Reshaping a minibinder against a bacterial pathogenicity locus protein

A tryptophan near the end of the target chain was the landmark of this binding site. The target was a bacterial protein annotated as a pathogenicity locus, possibly just one domain of it, and an 88-residue helical minibinder was modelled against it. All structures were predicted, and every outcome came from comparing their computed interface scores, with nothing measured.

Target sequence: MNNLKEYGKRQKQENSSGSQDLQTVPGIGKRIAQHLNAIGIYCVDDLKGRDPEELYSMDCIQKGFTEDRCELYVFRCAVYYAEHEEHDPEKLKWWYWKDKE

Starting binder sequence: QVNYDEVFNQAMDLIAEGEDEEENEKKFKKLAKKIKKLSKKELKKLEKDVKDPEKFMRKNYGDEADKYLNSDMAKEVKKEIKKEIKKQ

The two are predicted to dock like this:
Amino acid sequence: MNNLKEYGKRQKQENSSGSQDLQTVPGIGKRIAQHLNAIGIYCVDDLKGRDPEELYSMDCIQKGFTEDRCELYVFRCAVYYAEHEEHDPEKLKWWYWKDKE
Amino acid sequence: QVNYDEVFNQAMDLIAEGEDEEENEKKFKKLAKKIKKLSKKELKKLEKDVKDPEKFMRKNYGDEADKYLNSDMAKEVKKEIKKEIKKQ
């Protein structure tokens, strides 16, 4: 998993060598990993204790526009993933975290 | 009566999970039955709701998107939704 080639992330990868790469998280691809890097999230451990709504707001603010709401659903899934050692398989599907009717 | 959120989740399971072909066929048959039970309003909502995630995933994964998206299944799911909308 070497797609953590963001300039700042690559330089800091050694300091976080015990932490999982963000792209191991279901729903985090290259683009979403870059969005998280831009707001200071570089590895799975960085997601622990974070509020997905706040992460989404931070990303939208730093970009200056409202990002696709699916990013929020991915952030919800990612925080859940990071905060649990064992996972419900249904909760690892990022679309599970869509706003409910 | 069927639960809309359950139908949406099952549609996305087919579009975004990359299961083997036999499992996808079984899931599609179950989904098709549930789609027929949705109201016209719910069907139109479902048609919209499955498009945004597909577009999002292509941006998110870039060249690797086809590892996660089943484009043939996405096409079949959308076709089934449109078919049912026309019936109602």
């Amino acid at each position: 998993m070497n797609n953590l080639k963001e300039y700042g992330k690559r330089q800091k990868q050694e300091n976080s060598s015990g932490s999982q790469d963000l792209q191991t998280v279901p729903g985090i691809g290259k683009r979403i990993a870059q969005h998280l890097n831009a707001i200071g999230i570089y590895c799975v451990d960085d997601l622990k204790g974070r509020d997905p709504e706040e992460l989404y707001s931070m990303d939208c603010i730093q970009k200056g526009f409202t990002e696709d709401r699916c990013e929020l659903y991915v952030f919800r899934c990612a925080v859940y993933y990071a905060e649990h050692e064992e996972h419900d398989p249904e909760k690892l599907k990022w679309w599970y975290w869509k706003d409910k009717e | 009566q069927v639960n809309y959120d359950e139908v949406f989740n099952q549609a996305m399971d087919l579009i975004a999970e990359g299961e083997d072909e036999e499992e996808n066929e079984k899931k599609f048959k179950k989904l098709a039955k549930k789609i027929k039970k949705l109201s016209k309003k719910e069907l139109k909502k479902l048609e919209k709701d499955v498009k945004d995630p597909e577009k999002f995933m292509r941006k998110n994964y870039g060249d690797e998107a086809d590892k996660y998206l089943n484009s043939d299944m996405a096409k079949e799911v959308k076709k089934e939704i449109k078919k049912e909308i026309k019936k109602q």

The binder's first helix lay against that tryptophan, Trp95, and reached the target's charged tail, from Lys98 to Glu101. Its third helix met the neighboring Trp94, a pocket lined by Ile32, Cys70 and Val74, and a loop around Gly27, all on the target. Each candidate carried substitutions in the binder and was compared with the current lead, initially the starting design.

The first candidate was Phe8→Ile/Asp52→Leu. Phe8, in the first helix, had rested against the target's Trp95 and Lys98, while Asp52, in the third, only grazed target Asp68. It scored far below the current lead. Ile8 kept Lys98 but no longer reached Trp95, Leu52 merely brushed target Cys70, and the binder's Glu17 lost its contacts with target Lys93 and Trp95. Removing an aromatic neighbor of the tryptophan may have loosened the first helix, though the two substitutions were not tested separately.

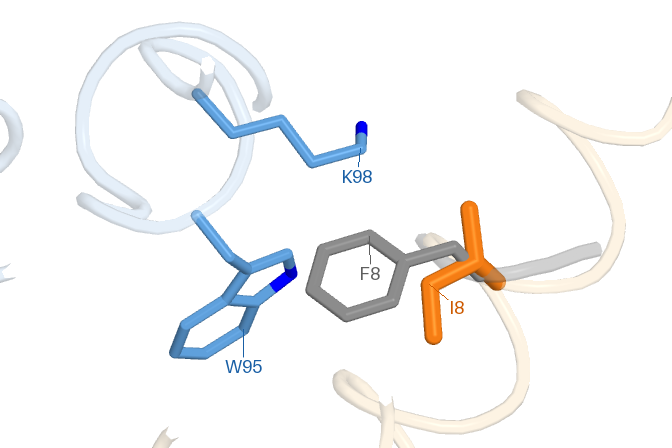
Phe8→Ile beside target Trp95 and Lys98, with the old side chain in gray, the new one in orange and target residues in blue. In every panel, a dashed line is a polar contact in that particular model; the discussion ignores those that don't recur across predictions.

Tyr61→Phe removed the hydroxyl from a third-helix ring that lay on the target's Gly27 and Gly29. The candidate scored about level with the current lead, which stayed in place. Phe61 covered both glycines and also touched target Ile28. Glycines leave the backbone exposed to a flat ring, and the ring apparently mattered more than its hydroxyl.

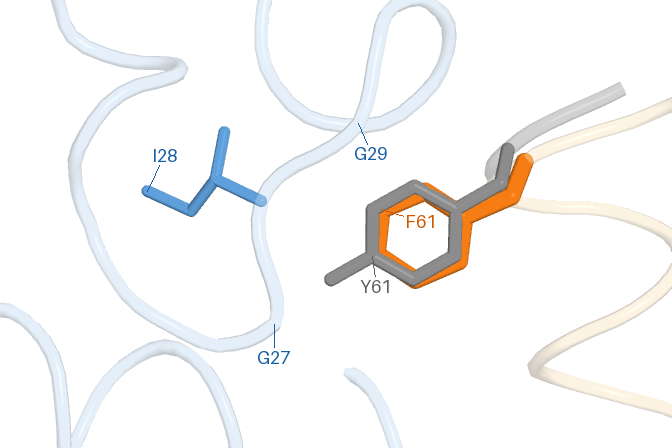
Tyr61→Phe at the target loop of Gly27, Ile28 and Gly29.

Next came Asp5→Asn/Met73→Ile. Asp5, in the first helix, had sat close to the like charge of target Glu101, whereas Met73, in the fifth, had no steady contact with the target. This pair scored above the current lead and replaced it. Asn5 settled against target Lys100 and Glu101 and hydrogen-bonded to the backbone of the latter, while Ile73 remained off the interface. Exchanging a repelled carboxylate for an amide that can donate a hydrogen bond was the likelier explanation, although a contribution from Ile73 could not be excluded.

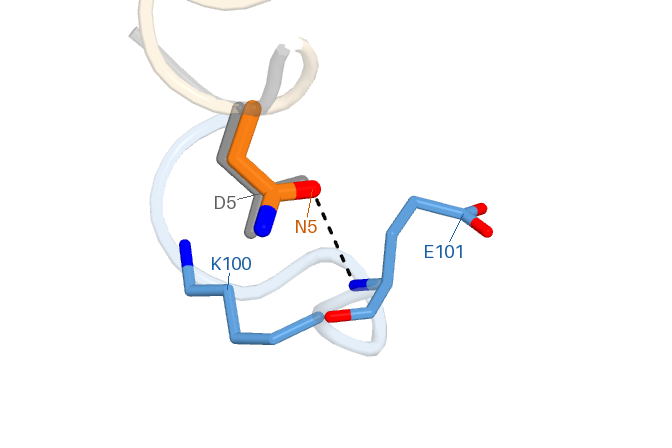
Asp5→Asn next to target Lys100 and Glu101.

Phe8→Asn/Phe56→Tyr altered two aromatic residues. Phe8 had touched target Trp95 and Lys98, and Phe56, in the third helix, had filled the pocket formed by the target's Ile32, Asp68, Cys70, Glu71, Val74 and Trp94. The result fell far below the current lead. No reliable binding arrangement emerged, so new contacts could not be read. Asparagine offered little nonpolar surface, and a tyrosine hydroxyl may have been hard to bury in the pocket; either could have been responsible.

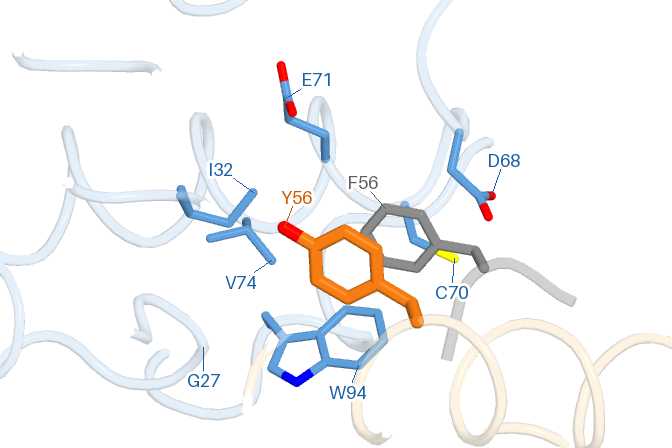
Phe56→Tyr among target residues including Ile32, Cys70, Val74 and Trp94.

In Ala16→Ser/Phe56→Lys, the pocket phenylalanine was exchanged along with a first-helix alanine that had touched target Trp95. This candidate scored far below the current lead, and its placement on the target was uncertain. Burying a charge among largely nonpolar side chains is usually costly, which made Lys56 a plausible cause, but serine also added polarity beside the tryptophan.

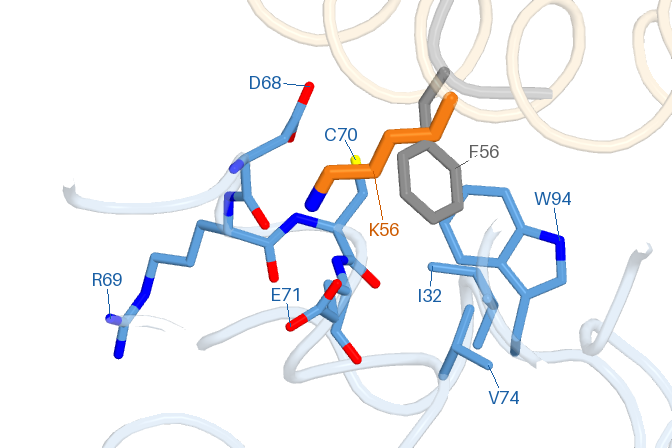
Phe56→Lys, laid onto the earlier design's pose, among target residues including Ile32, Asp68, Glu71 and Trp94.

Asp49→Ser/Met57→Phe changed two third-helix positions. Asp49 had formed a salt bridge with target Lys98 while lying near target Glu101, and Met57 had leaned on target Trp94. The score dropped far below that of the current lead, with no dependable model of the complex. Serine could not supply the charge pair, and a rigid ring may have fitted poorly where flexible methionine had been, but their shares of the loss were unknown.

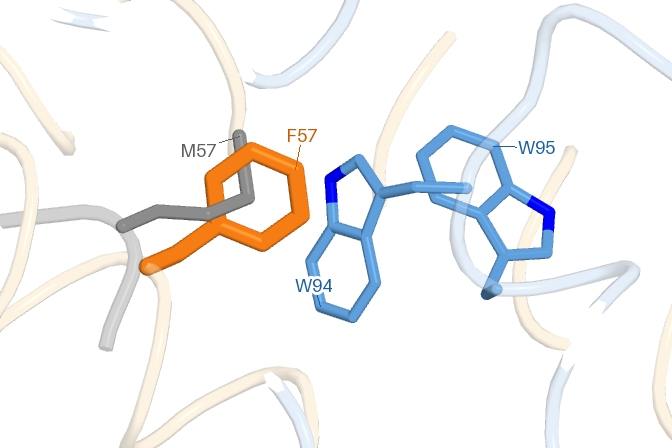
Met57→Phe near target Trp94 and Trp95.

Lys45→Ala shortened a third-helix side chain that had made a salt bridge with target Glu101, close to the like charge of target Lys98. It scored below the current lead. Ala45 made no lasting contact, and the binder's Asn5 also lost its hold on Glu101. The lysine probably helped position the end of the target chain for Asn5, a benefit that outweighed any repulsion from Lys98.

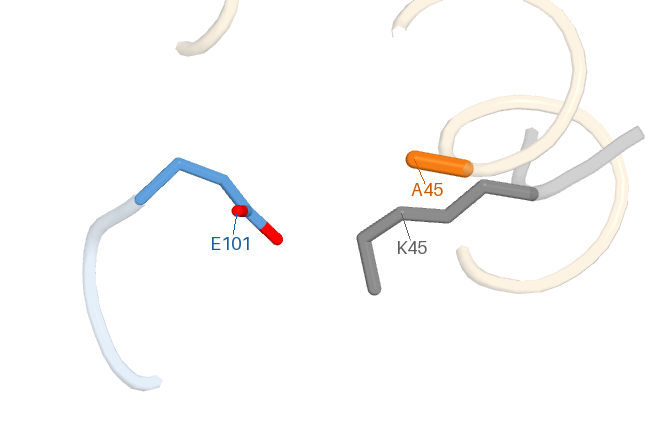
Lys45→Ala opposite target Glu101.

The following candidate was Glu17→Tyr/Tyr61→Trp. Glu17, in the first helix, had paired with target Lys93 and touched Trp95. In the current lead, Tyr61 lay along target Gly27, Ile28 and Gly29 and hydrogen-bonded to the Gly27 backbone. Together the substitutions scored below that lead. Tyr17 kept Trp95 but gave up the salt bridge, and Trp61 touched only Gly27. The binder's Asn5 and Asn60 lost hydrogen bonds to the target backbone, and a new salt bridge from binder Lys59 to target Glu67 apparently did not compensate.

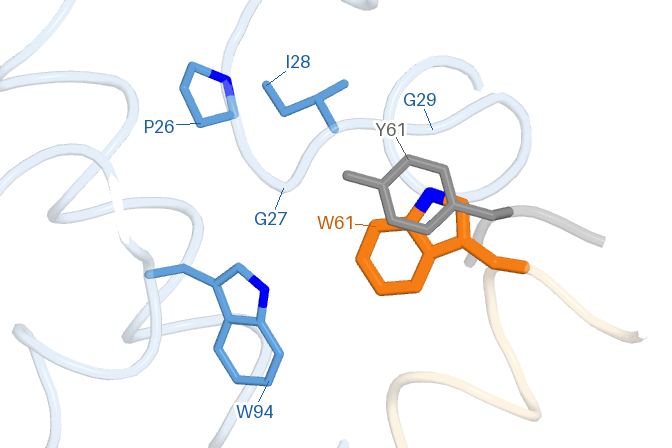
Tyr61→Trp by the target loop from Pro26 to Gly29, with target Trp94 also drawn.

Lys45→Gln/Phe56→Met replaced both the partner of target Glu101 and the ring in the pocket beside target Trp94. This combination landed far below the current lead. The prediction could not place the binder with confidence. Glutamine lacked the charge for a salt bridge and methionine lacked the broad face of a ring, so both parts of the interface may have suffered.

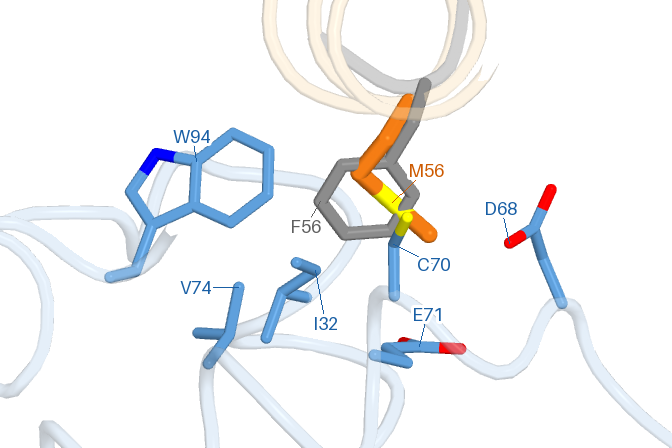
Phe56→Met among target Ile32, Asp68, Cys70, Glu71, Val74 and Trp94.

Ala16→Val added two methyl groups to the small residue resting on target Trp95. The candidate scored far below the current lead. Val16 still touched the tryptophan, and the contacts did not explain the drop. A branched side chain may have crowded this spot, and valine is also less suited to a helix than alanine.

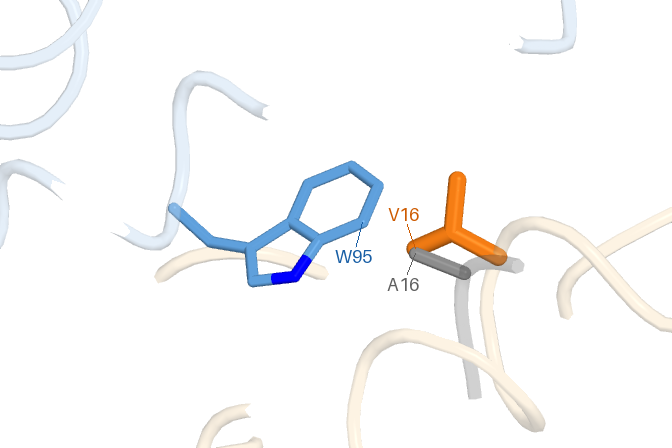
Ala16→Val against target Trp95.

Asp13→Thr changed a first-helix residue that had hydrogen-bonded to target Trp95 and formed a salt bridge with target Lys93, while sitting near the negative charge of target Glu90. It scored above the current lead and was carried forward. Thr13 preserved the hydrogen bond and shed both the salt bridge and the repulsion. Elsewhere, binder Asn60 gained a hydrogen bond to target Arg31 and binder Lys59 paired with target Glu67, although binder Tyr4 and Asn5 let go of Glu101. A neutral hydroxyl seemed to suit this patch of mixed charge, particularly with Glu17 still available to pair with Lys93.

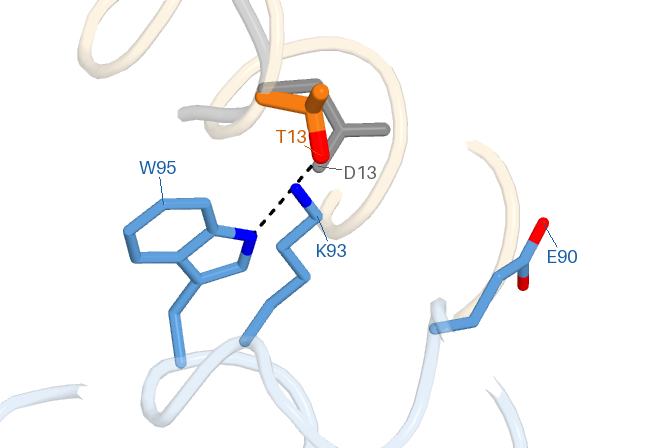
Asp13→Thr amid target Glu90, Lys93 and Trp95.

Pro53→Ala/Lys59→Arg fell within the third helix. Pro53 had touched target Cys70 and Trp94, and Lys59 had paired with target Glu67 near the like charge of target Arg31. Scoring above the current lead, this candidate took its place. Ala53 only skimmed the target, and Arg59 lost the salt bridge while staying near Arg31, so the local contacts did not account for the gain. Farther away, binder Tyr4 and Asn5 recovered Glu101, and binder Asn9 gained a backbone-mediated hydrogen bond with Trp95. Replacing proline may have relaxed the helix and reseated the binder, but neither substitution was isolated.

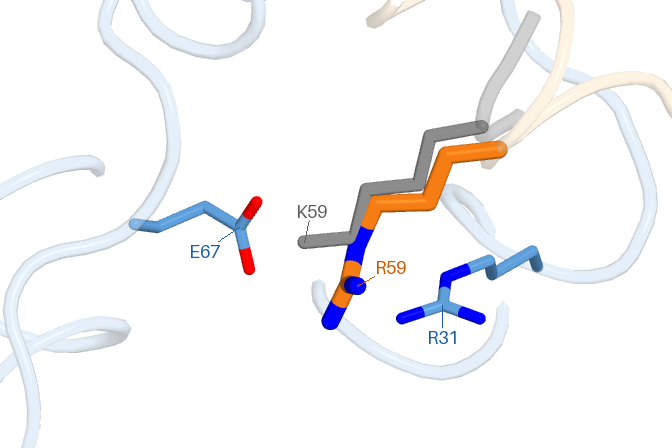
Lys59→Arg near target Arg31 and Glu67.

Phe56→Met/Tyr61→Trp combined two substitutions seen earlier with other partners. Phe56 had occupied the pocket, and Tyr61 now touched target Gly27 and Ile32, with its hydrogen bond to the Gly27 backbone. The pair came in far below the current lead. Met56 reached only target Cys70 and Trp94, while Trp61 lay on target Leu4, Gly27 and Gly29 without that hydrogen bond. Some neighboring contacts were gained, but the partly emptied pocket suggested that methionine was a poor stand-in for the ring.

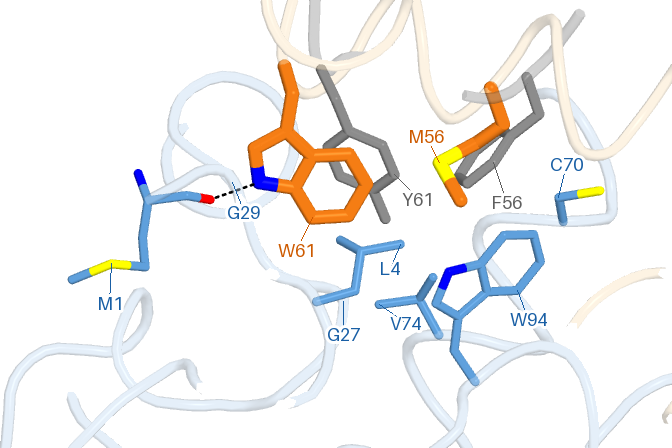
Phe56→Met/Tyr61→Trp with target residues including Leu4, Gly27, Gly29, Cys70, Val74 and Trp94.

Asn5→Gly/Met12→Phe altered the first helix, where Asn5 had held target Lys100 and Glu101 and Met12 had rested on target Trp95. This one scored below the current lead. Phe12 reached both Trp94 and Trp95, but Gly5 had no steady contact, binder Tyr4 and Lys45 stopped nestling against Glu101, and the Asn9 hydrogen bond vanished. Glycine may have released the target's tail and made the helix more flexible, leaving the effect of Phe12 itself unclear.

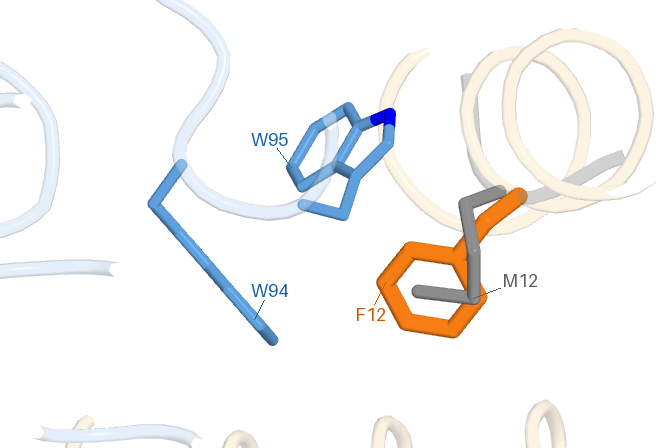
Met12→Phe beside target Trp94 and Trp95.

Asp20→Val/Tyr68→Trp involved residues of the first and fourth helices, neither in steady contact with the target. The score was essentially unchanged, and the current lead was retained. Neither replacement engaged the target, so the added hydrophobic surface presumably had nothing to work on.

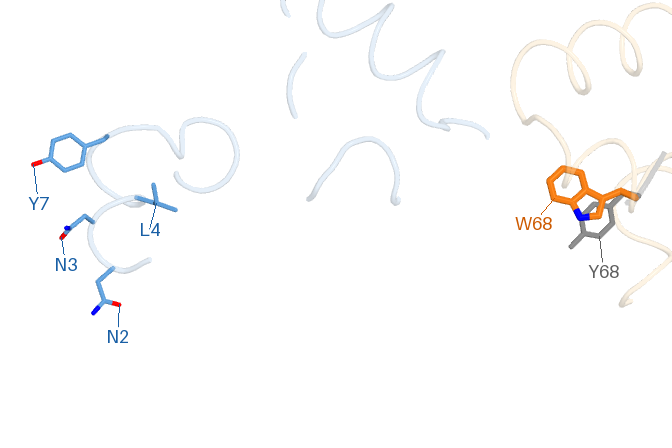
Tyr68→Trp with target Asn2, Asn3, Leu4 and Tyr7.

In Met57→Trp/Glu64→Leu, the methionine had lain against target Trp94, while Glu64, in the fourth helix, had no lasting target contact. The candidate scored far below the current lead. Trp57 kept Trp94 and reached target Tyr7, but binder Tyr61 lost target Ile32, and Leu64 stayed clear of the interface. As with phenylalanine at position 57, a bulky ring may have disturbed the fit, though both were tried only alongside another substitution.

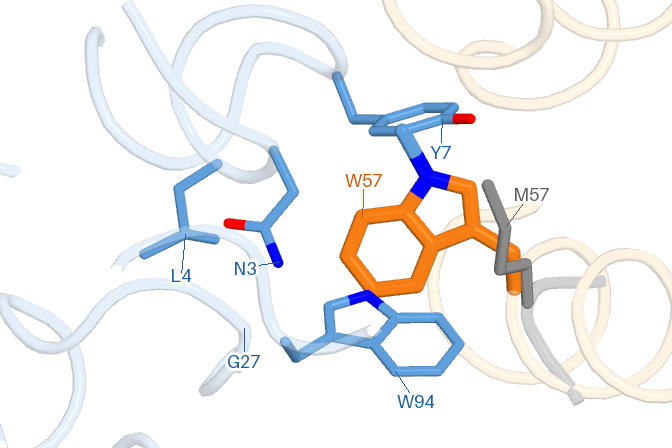
Met57→Trp with target residues including Tyr7, Gly27 and Trp94.

The best design overall was the lead produced by Pro53→Ala/Lys59→Arg, which also carried Asp5→Asn/Met73→Ile and Asp13→Thr. It scored far above the starting design, and its interface was predicted with confidence.

Final binder sequence: QVNYNEVFNQAMTLIAEGEDEEENEKKFKKLAKKIKKLSKKELKKLEKDVKDAEKFMRRNYGDEADKYLNSDIAKEVKKEIKKEIKKQ

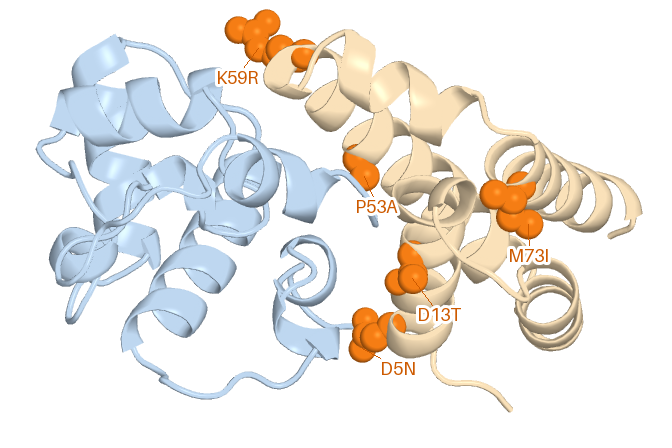
The final complex, with the target in pale blue, the binder in pale orange and the side chains that differ from the start as orange spheres.

The predictions favored a binder that embraced both target tryptophans. Around Trp95, that meant the ring of Phe8, the nonpolar Met12, a very small Ala16 and a neutral hydrogen-bonding Thr13, with Glu17 pairing with target Lys93. On the Trp94 side, it meant Phe56 in the pocket, a flexible Met57 beside it, Asn60 bonding to target Arg31, and tyrosine or phenylalanine at position 61 over the glycine loop. The target's tail was best met by a neutral amide at binder position 5, a positive Lys45 for Glu101 and a negative Asp49 for Lys98. Ala53 and Arg59 were favored as a pair.

The predictions argued against acidic residues at binder positions 5 and 13, removing the charge at 45 and putting valine at 16. Every candidate that replaced Phe8 or Phe56, or put a larger ring at 57 or 61, also scored lower, although each carried a second substitution. Those changes were therefore best treated as risks, and extra contacts from a bigger side chain were no assurance of tighter predicted binding.